# Around Arg75: a nanobody meets ribosomal protein bL25

One arginine on the target, the large ribosomal subunit protein bL25 from Chloroflexota, has three nanobody side chains gathered around it. One pairs with its charged tip, while two others rest against it. The structures and outcomes here are all computed, so every change in binding is a prediction rather than a measurement.

Target sequence: MESTLLKAQTRTVISKGLNRLRRDGLLPGVLYGTNMDPIALQLPAHEAGQILTRLQGTVLIDLEVDGQNHTTIVRELQKDVLKGNPLHVDFMAVDMEQVLTITVPITLVGESPAVATGEYAVMTSLYDLEVECLPKDIINSIEVSVEGLTDLGDTILVSDVNVPEGVNILTDLEEAVARVAYAGIVEVEEEETDEEGLELDAEDVEVIEKGKGADDDFEEASDNDESTE

Starting nanobody: QVQLQESGGGLVQAGGSLRLSCAASGSLDDFLLVGWYRQAPGKEREFVAGIDRPGLKTYADSVKGRFTISRDNDTVYLQMNSLKPEDTAVYYCAAVLPLEFVDDDELQYWGQGTQVTVSS

This is the structural model for those sequences.
């Protein structure tokens, strides 16, 4: 999987004239990285747009800036809502010898024999894995086959997942990725129920799985104020 | 125009923990990259940990496994565990703005630094 080449030029005027650049057929961008000063860029918008709009996931881009090459990944590409053409692009320079930590989505593939009768379904417990790898080994998804899930209660653990060479899984190996369960929705929290049509003080205790906390509540641990939410 | 303020430094015994915070005068969701860097006396400033806007995290080899970077909307944190005397340094927060939010000609801003001292 070879990197894609893009050419760019540096810009010295940073905060002004972005719309003028776009009218002149140029796409503004930034190159940044942990071991470099950020560089304001401009790229030929048509040529770059054809390449950038087709990228999926994290893809290595060999970015030539004024004749000097940088190995980069596209971290954000903003597009016009109506036309779909790029408005600006952000590249992160990566060190090919430095390991990165990324979160990679899991894709379940295949068909589980257990779901053939309609009584069972495959329930996903993890939707992504945290992995580390070198930039050259970055992957966009991890495929996990469910064909081995044959009976109720069968489970695929993180330790059962195969990843390409160069990728190390950081997620706890004992966590479950997917399992076979009944197809119905059994735990419906919703205290919706409100099984009591009367207006009493809440009293019951059954399953009080009120909502699951939004993760924003744990920005550091004391999840207050910032809107716990 | 953007100002970054570090806090949380101090003196700690080897093996201890500290948590540094970097607060911005604006929303951190507007920054492409926020990073921690450190400089010990007589040495060059070196990268410690960084997190970009979509959430990619990078750590220097010397701190991997001991330090964890994280953020919320207004603050980036560096949790430092198992501290060693070699971690003694002034720690700086730095941030890179997206091009569309730059009001002057600066893409990168630095905080003033917070001292971390680890005694043996």
């Amino acid at each position: 999987m070879e990197s894609t080449l893009l050419k760019a030029q540096t810009r010295t005027v940073i905060s002004k004239g972005l719309n003028r650049l776009r009218r002149d057929g140029l796409l503004p961008g930034v190159l940044y990285g942990t071991n470099m000063d950020p560089i304001a860029l401009q790229l030929p918008a048509h040529e770059a747009g054809q390449i950038l709009t087709r990228l999926q996931g994290t893809v290595l881009i060999d970015l030539e800036v004024d004749g000097q090459n940088h190995t980069t990944i596209v971290r954000e590409l903003q597009k016009d809502v109506l036309k779909g053409n790029p408005l600006h692009v952000d590249f992160m320079a990566v060190d090919m010898e430095q390991v990165l930590t990324i979160t990679v989505p899991i894709t379940l593939v295949g068909e589980s024999p257990a779901v053939a009768t309609g009584e069972y379904a495959v329930m996903t417990s993890l939707y992504d894995l945290e992995v580390e790898c070198l930039p050259k080994d970055i992957i966009n998804s991890i495929e996990v086959s469910v064909e081995g899930l044959t009976d109720l209660g069968d489970t695929i653990l993180v330790s059962d997942v195969n990843v390409p060479e160069g990728v190390n899984i950081l997620t706890d190996l004992e966590e479950a990725v997917a399992r076979v369960a009944y197809a119905g929705i059994v735990e419906v929290e919703e205290e919706e129920t409100d099984e009591e049509g009367l207006e009493l003080d809440a009293e019951d205790v059954e399953v009080i799985e009120k909502g699951k906390g939004a993760d924003d509540d744990f920005e550091e641990a004391s999840d207050n104020d910032e809107s716990t939410e | 125009q953007v100002q970054l303020q570090e806090s949380g430094g101090g003196l700690v015994q080897a093996g201890g923990s500290l948590r540094l915070s970097c607060a911005a005068s604006g929303s951190l969701d507007d920054f492409l990259l926020v990073g921690w860097y450190r400089q010990a006396p007589g040495k060059e400033r070196e990268f410690v940990a960084g997190i970009d806007r979509p959430g990619l995290k990078t750590y220097a080899d010397s701190v991997k496994g001991r330090f964890t970077i994280s953020r919320d909307n207004d603050t980036v944190y560096l949790q430092m565990n198992s501290l060693k005397p070699e971690d003694t340094a002034v720690y700086y927060c730095a941030a890179v703005l997206p091009l569309e939010f730059v009001d002057d000609d600066e893409l990168q801003y630095w905080g003033q630094g917070t001292q971390v001292t680890v005694s043996s």

That arginine is Arg75, which sits on a target strand facing the nanobody's CDR2 loop. CDR1 covers the area around target Tyr32, and CDR3 stretches from target Pro38 to the loop holding Ile14 and Ser15. Numbering is sequential along each chain and follows no antibody scheme. Each design is compared with the baseline, the best design so far.

## CDR2 and its neighbours around Arg75

The first design, D52N, changes the CDR2 aspartate that forms a salt bridge with target Arg75. As a result of D52N, predicted affinity decreases sharply, and the starting nanobody remains the baseline. The variant has no reliable placement on the target, so its contacts are unknown. Asparagine is close to aspartate in size but neutral, which suggests that the charge is what matters.

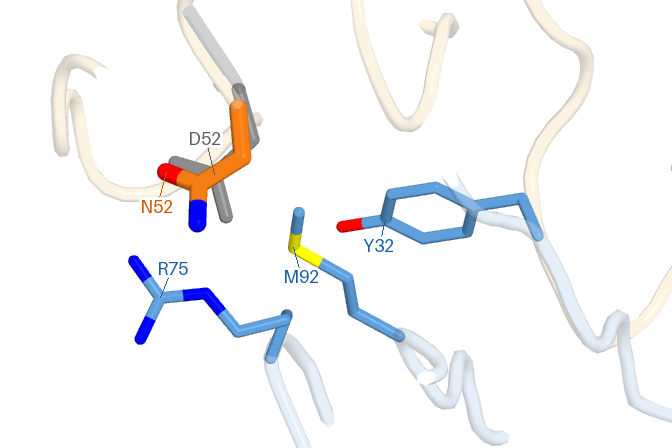
D52N is laid onto the baseline's pose near target Tyr32, Arg75 and Met92, with the old side chain gray, the new one orange and target residues blue. Dashes in these pictures mark polar contacts in a single prediction; only those that persist from model to model count as bonds in the text.

Next comes L32D/L33P/L56I/D103E. In CDR1, Leu32 lies against target Val30, Tyr32 and Asp90, and Leu33 against Tyr32 and Thr34. CDR2's Leu56 meets target Arg75, Met92 and Leu100, while CDR3's Asp103 grazes Ser15. Here the combination lowers predicted binding steeply and is dropped. No dependable complex emerges. An acid beside target Asp90 and a proline constraining CDR1 are both plausible causes, but neither is tested alone.

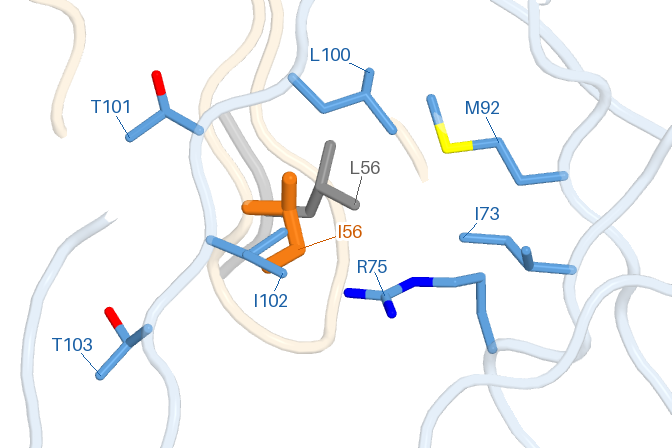
L56I is overlaid on the baseline's pose among target Ile73, Arg75, Met92, Leu100 and Ile102.

R53Y/P54Y/V96R replaces CDR2's Arg53, which pairs with target Glu76, its neighbour Pro54, which rests on Arg75, and CDR3's Val96, which touches Pro38. Per the model, this set probably lowers affinity for the target by a wide margin, so the baseline stands. The binding geometry becomes uncertain. The lost salt bridge, two bulky rings or a charge in a nonpolar contact could each contribute.

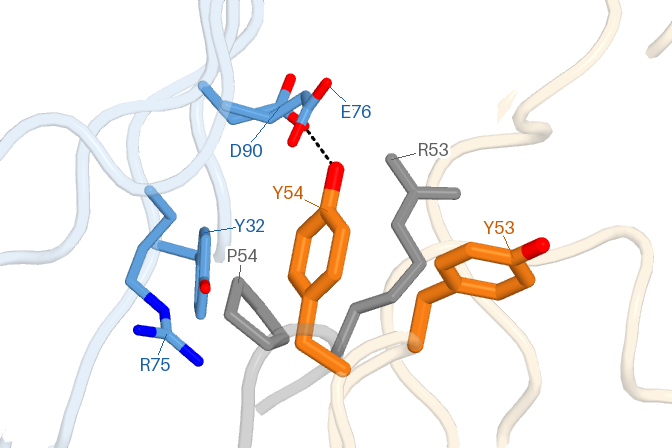
P54Y and R53Y are shown with target Tyr32, Arg75, Glu76 and Asp90.

P54L changes only the binder proline lying against target Arg75. Modelled engagement of the target by the P54L variant intensifies, and it becomes the baseline. Leu54 touches the same arginine. A longer nonpolar side chain may cover the arginine's hydrocarbon stem better, or removing proline may let the loop settle more comfortably.

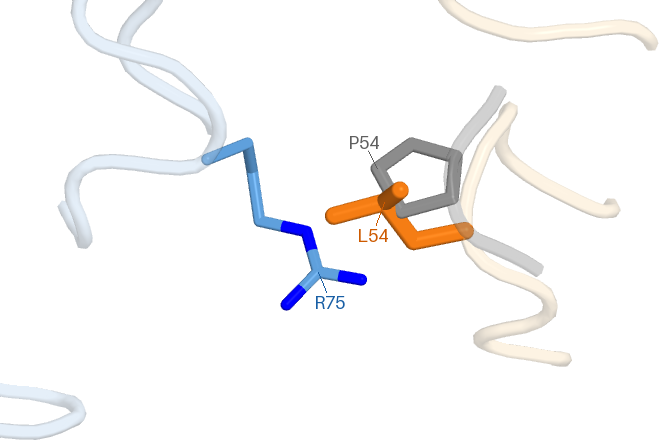
P54L is shown beside target Arg75.

R53L/L54S/Y59E/V96I alters that new leucine and Arg53, the partner of target Glu76. It also changes CDR2's Tyr59, whose backbone hydrogen-bonds to target Gln98, and Val96, now against target Tyr32 and Pro38. With these mutations, computed affinity decreases greatly, and the P54L baseline stays. The model offers no trustworthy arrangement. Giving up both a salt bridge and the leucine on Arg75 could explain the loss, though the four effects cannot be separated.

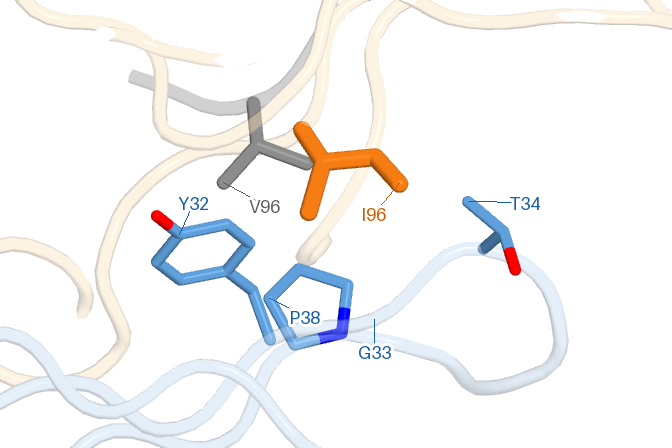
V96I is superimposed on the baseline's pose near target Tyr32, Gly33, Thr34 and Pro38.

## CDR3 along the Ile14 loop, with changes in the other CDRs

L97A/D104N/D105G/Q108L lies wholly in CDR3. Leu97 and Asp104 have no lasting contact with the target. Asp105 leans on target Ile14 and hydrogen-bonds to the backbone of Ile14 and Ser15, and Gln108 touches target Pro38. Here the four mutations raise predicted binding, and all are carried forward.

Ala97 stays clear of the target, Asn104 and Gly105 only brush Ile14, and Leu108 keeps the Pro38 contact. Binder Leu99 loses touch with target Pro28 and Gly29, as does binder Leu107 with Ile14. Leucine may suit the nonpolar ring of Pro38 better than glutamine, but the contacts do not really explain the gain.

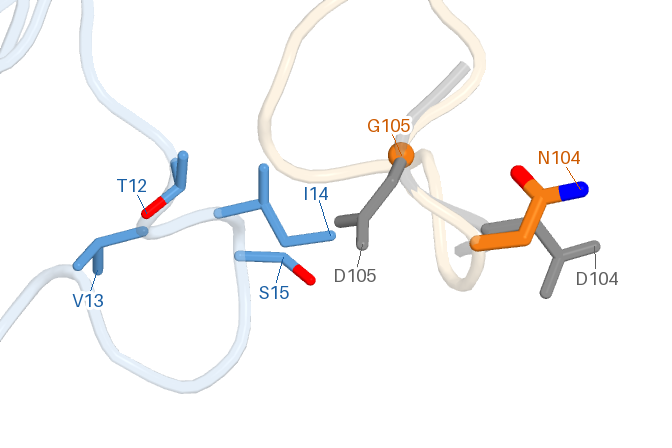
D105G and D104N are shown along target Thr12, Val13, Ile14 and Ser15.

D52P/E100R/D103Y replaces three binder acids: Asp52, paired with target Arg75, Glu100, which has no regular partner, and Asp103, which now skims target Ile14. Per the model, the trio probably lowers affinity severely, and it is set aside. There is no credible pose to inspect. The result agrees with D52N, since both remove the same salt bridge, although the proline and the CDR3 mutations may add costs of their own.

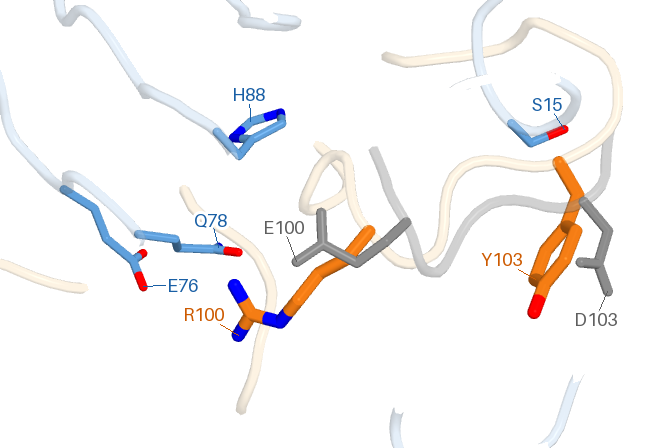
D103Y and E100R are shown with target Ser15, Glu76, Gln78 and His88.

D103E alone lengthens the CDR3 acid that skims target Ile14. Predicted engagement by this variant persists essentially unchanged, and the baseline keeps Asp103. Glu103 finds no stable contact, as might be expected of a mostly solvent-facing position. This suggests D103E was not the main problem in the earlier design that included it.

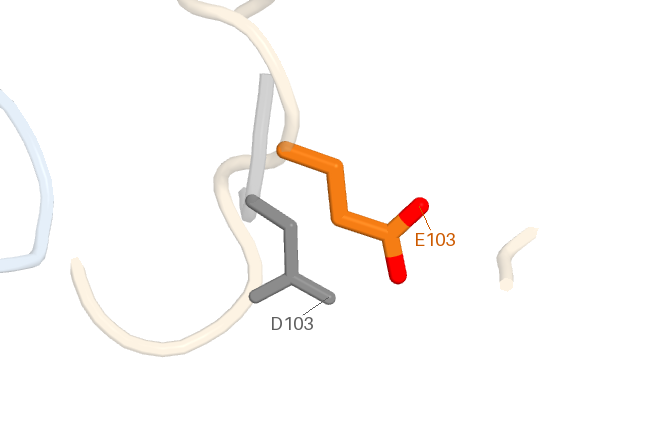
D103E is shown with no target residue near enough to draw.

L32E/L56V/G105W spans all three loops. Binder Leu32 sits on target Val30, Tyr32 and Asp90, Leu56 nestles among Arg75, Met92, Leu100 and Ile102, and Gly105 just reaches Ile14. As a result of these mutations, expected affinity decreases dramatically, and none is kept. The variant cannot be placed with confidence. As in the second design, an acid at 32 comes with a beta-branched residue at 56, so repulsion from Asp90 and poorer packing are both suspects, along with the large tryptophan.

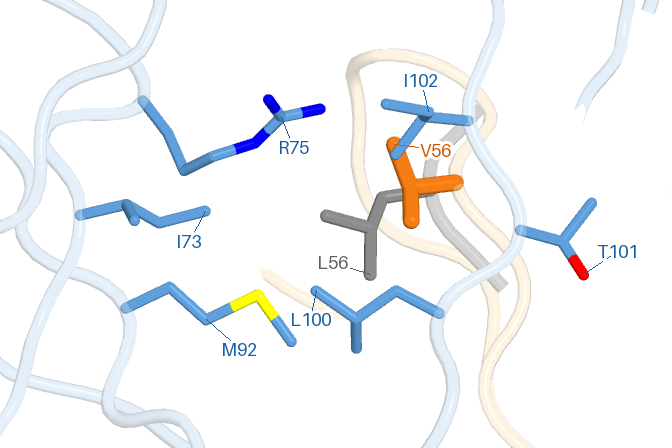
L56V is laid onto the baseline's pose among target Ile73, Arg75, Met92, Leu100 and Ile102.

In D30R/P98A/V102A, CDR1's Asp30 and CDR3's Pro98 start without consistent target contacts, while Val102 lightly touches target Ile14 and Ser15. Here the set raises modelled binding and becomes the baseline. Arg30 and Ala98 still have no steady partners, and Ala102 grazes the same two residues. The contacts leave the gain unexplained, though overall charge or loop shape might play a part.

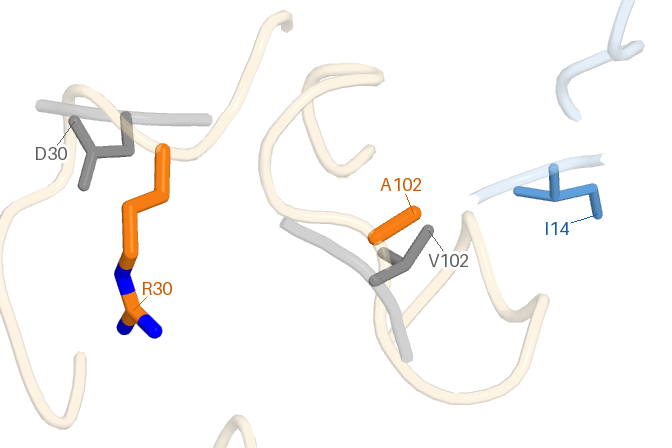
V102A and D30R are shown with target Ile14.

## CDR3 between Ile14 and Pro38

L107E changes the CDR3 leucine lying across target Pro38 and Ala40. Per the model, L107E probably lowers affinity a great deal, so Leu107 stays. No convincing bound structure results. A carboxylate would likely pay to shed water against these nonpolar residues, neither of which offers a countercharge.

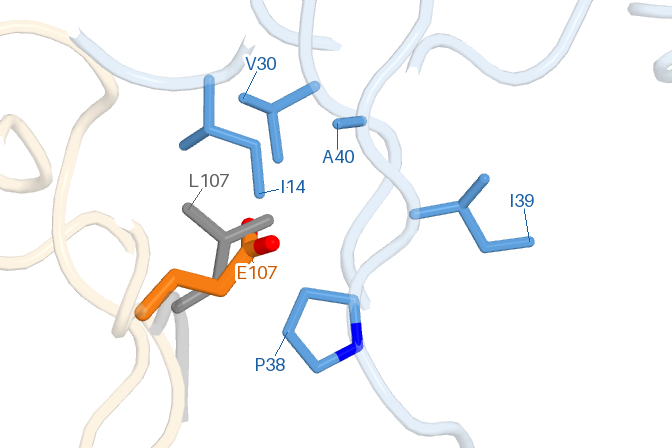
L107E is overlaid on the baseline's pose near target Ile14, Val30, Pro38, Ile39 and Ala40.

G105V adds a side chain where the binder's glycine brushes target Ile14. Computed engagement by the G105V variant remains about the same, and the baseline keeps glycine. Val105 also only brushes Ile14. Elsewhere, binder Thr58 and Lys64 pick up target Leu100 and Val99, and the backbone of Ala102 hydrogen-bonds to Ser15, while binder Leu99 lets go of Arg11 and His88. These shifts may cancel out.

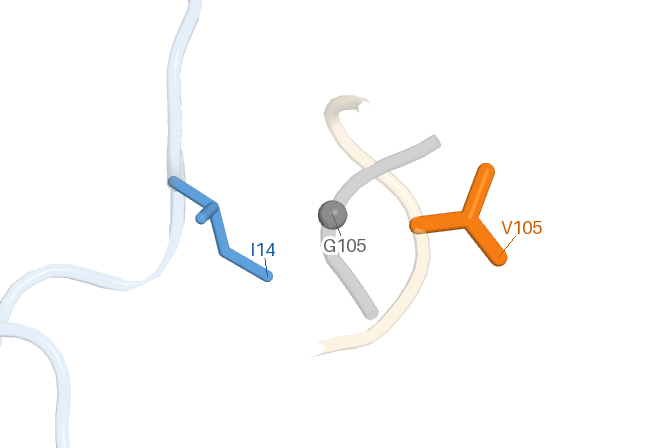
G105V is shown next to target Ile14.

L107A trims the leucine on target Pro38 and Ala40 to a methyl group. As a result of L107A, predicted affinity falls steeply, and the leucine is again retained. The pose is once more unresolved. Alanine adds no charge, so the two mutations at 107 together suggest that this patch needs leucine's nonpolar bulk.

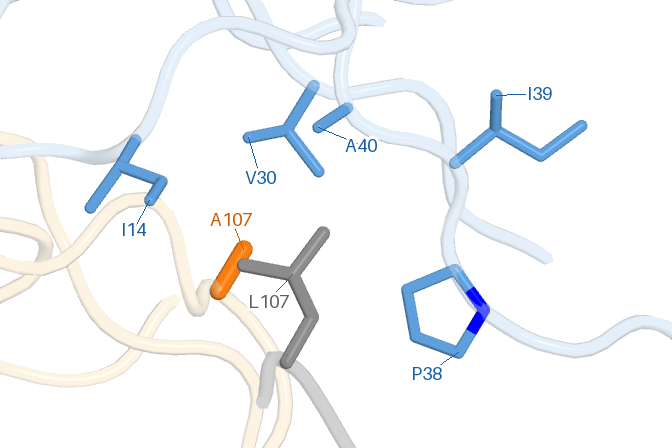
L107A is superimposed on the baseline's pose near target Ile14, Val30, Pro38, Ile39 and Ala40.

## CDR2 beside Gln98

T58V swaps a hydroxyl for a methyl on the CDR2 threonine that touches target Gln98. Here T58V raises predicted binding and is kept. Val58 retains Gln98 and also reaches target Thr34, while framework Lys64 gains contact with target Val99. Valine has nearly the shape of threonine, so the likely benefit is a more nonpolar surface against Thr34.

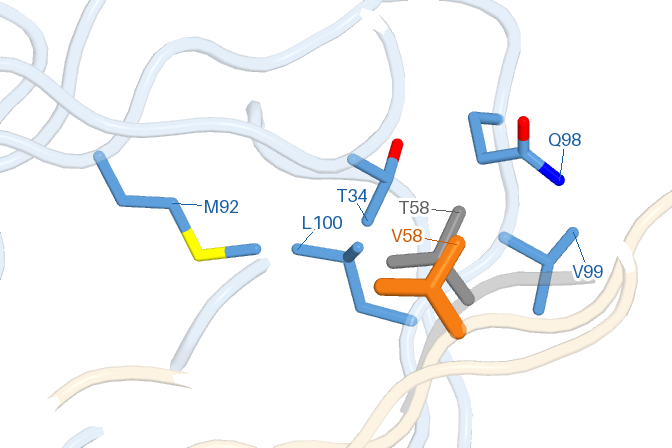
T58V is shown with target Thr34, Met92, Gln98, Val99 and Leu100.

## The whole interface

The best design carries D30R/P54L/T58V/L97A/P98A/V102A/D104N/D105G/Q108L. It is predicted to bind far better than the starting nanobody, and its interface is modelled with confidence.

Final nanobody: QVQLQESGGGLVQAGGSLRLSCAASGSLDRFLLVGWYRQAPGKEREFVAGIDRLGLKVYADSVKGRFTISRDNDTVYLQMNSLKPEDTAVYYCAAVAALEFADNGELLYWGQGTQVTVSS

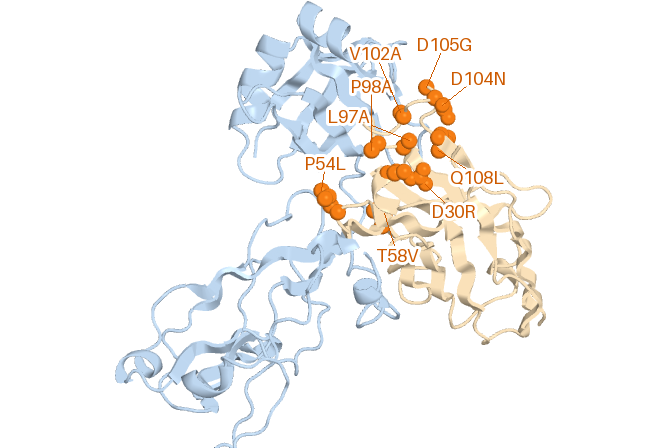
The final complex is shown with the target pale blue, the binder pale orange and the side chains that differ from the start as orange spheres.

The predictions favor a CDR2 that matches the target's charges and surrounds them with nonpolar side chains. The clearest evidence is for an acid at binder position 52 facing target Arg75, leucine at 54 and valine at 58. Binder Arg53, opposite target Glu76, and Leu56, against the Met92 and Leu100 patch, also look worth keeping, though they change only in combinations. The final model adds salt bridges from binder Lys57 and Lys64 to target Glu130 and Glu132, which no mutation tests.

In the other loops, the predictions favor a large nonpolar residue at 107 over target Pro38 and Ala40 and, less certainly, leucines at 32 and 33 around target Tyr32. The CDR3 stretch from 102 to 105 is more forgiving. The changes to avoid are neutralizing Asp52 and shrinking or charging Leu107, and probably also placing an acid at binder position 32 or giving up the Arg53 salt bridge.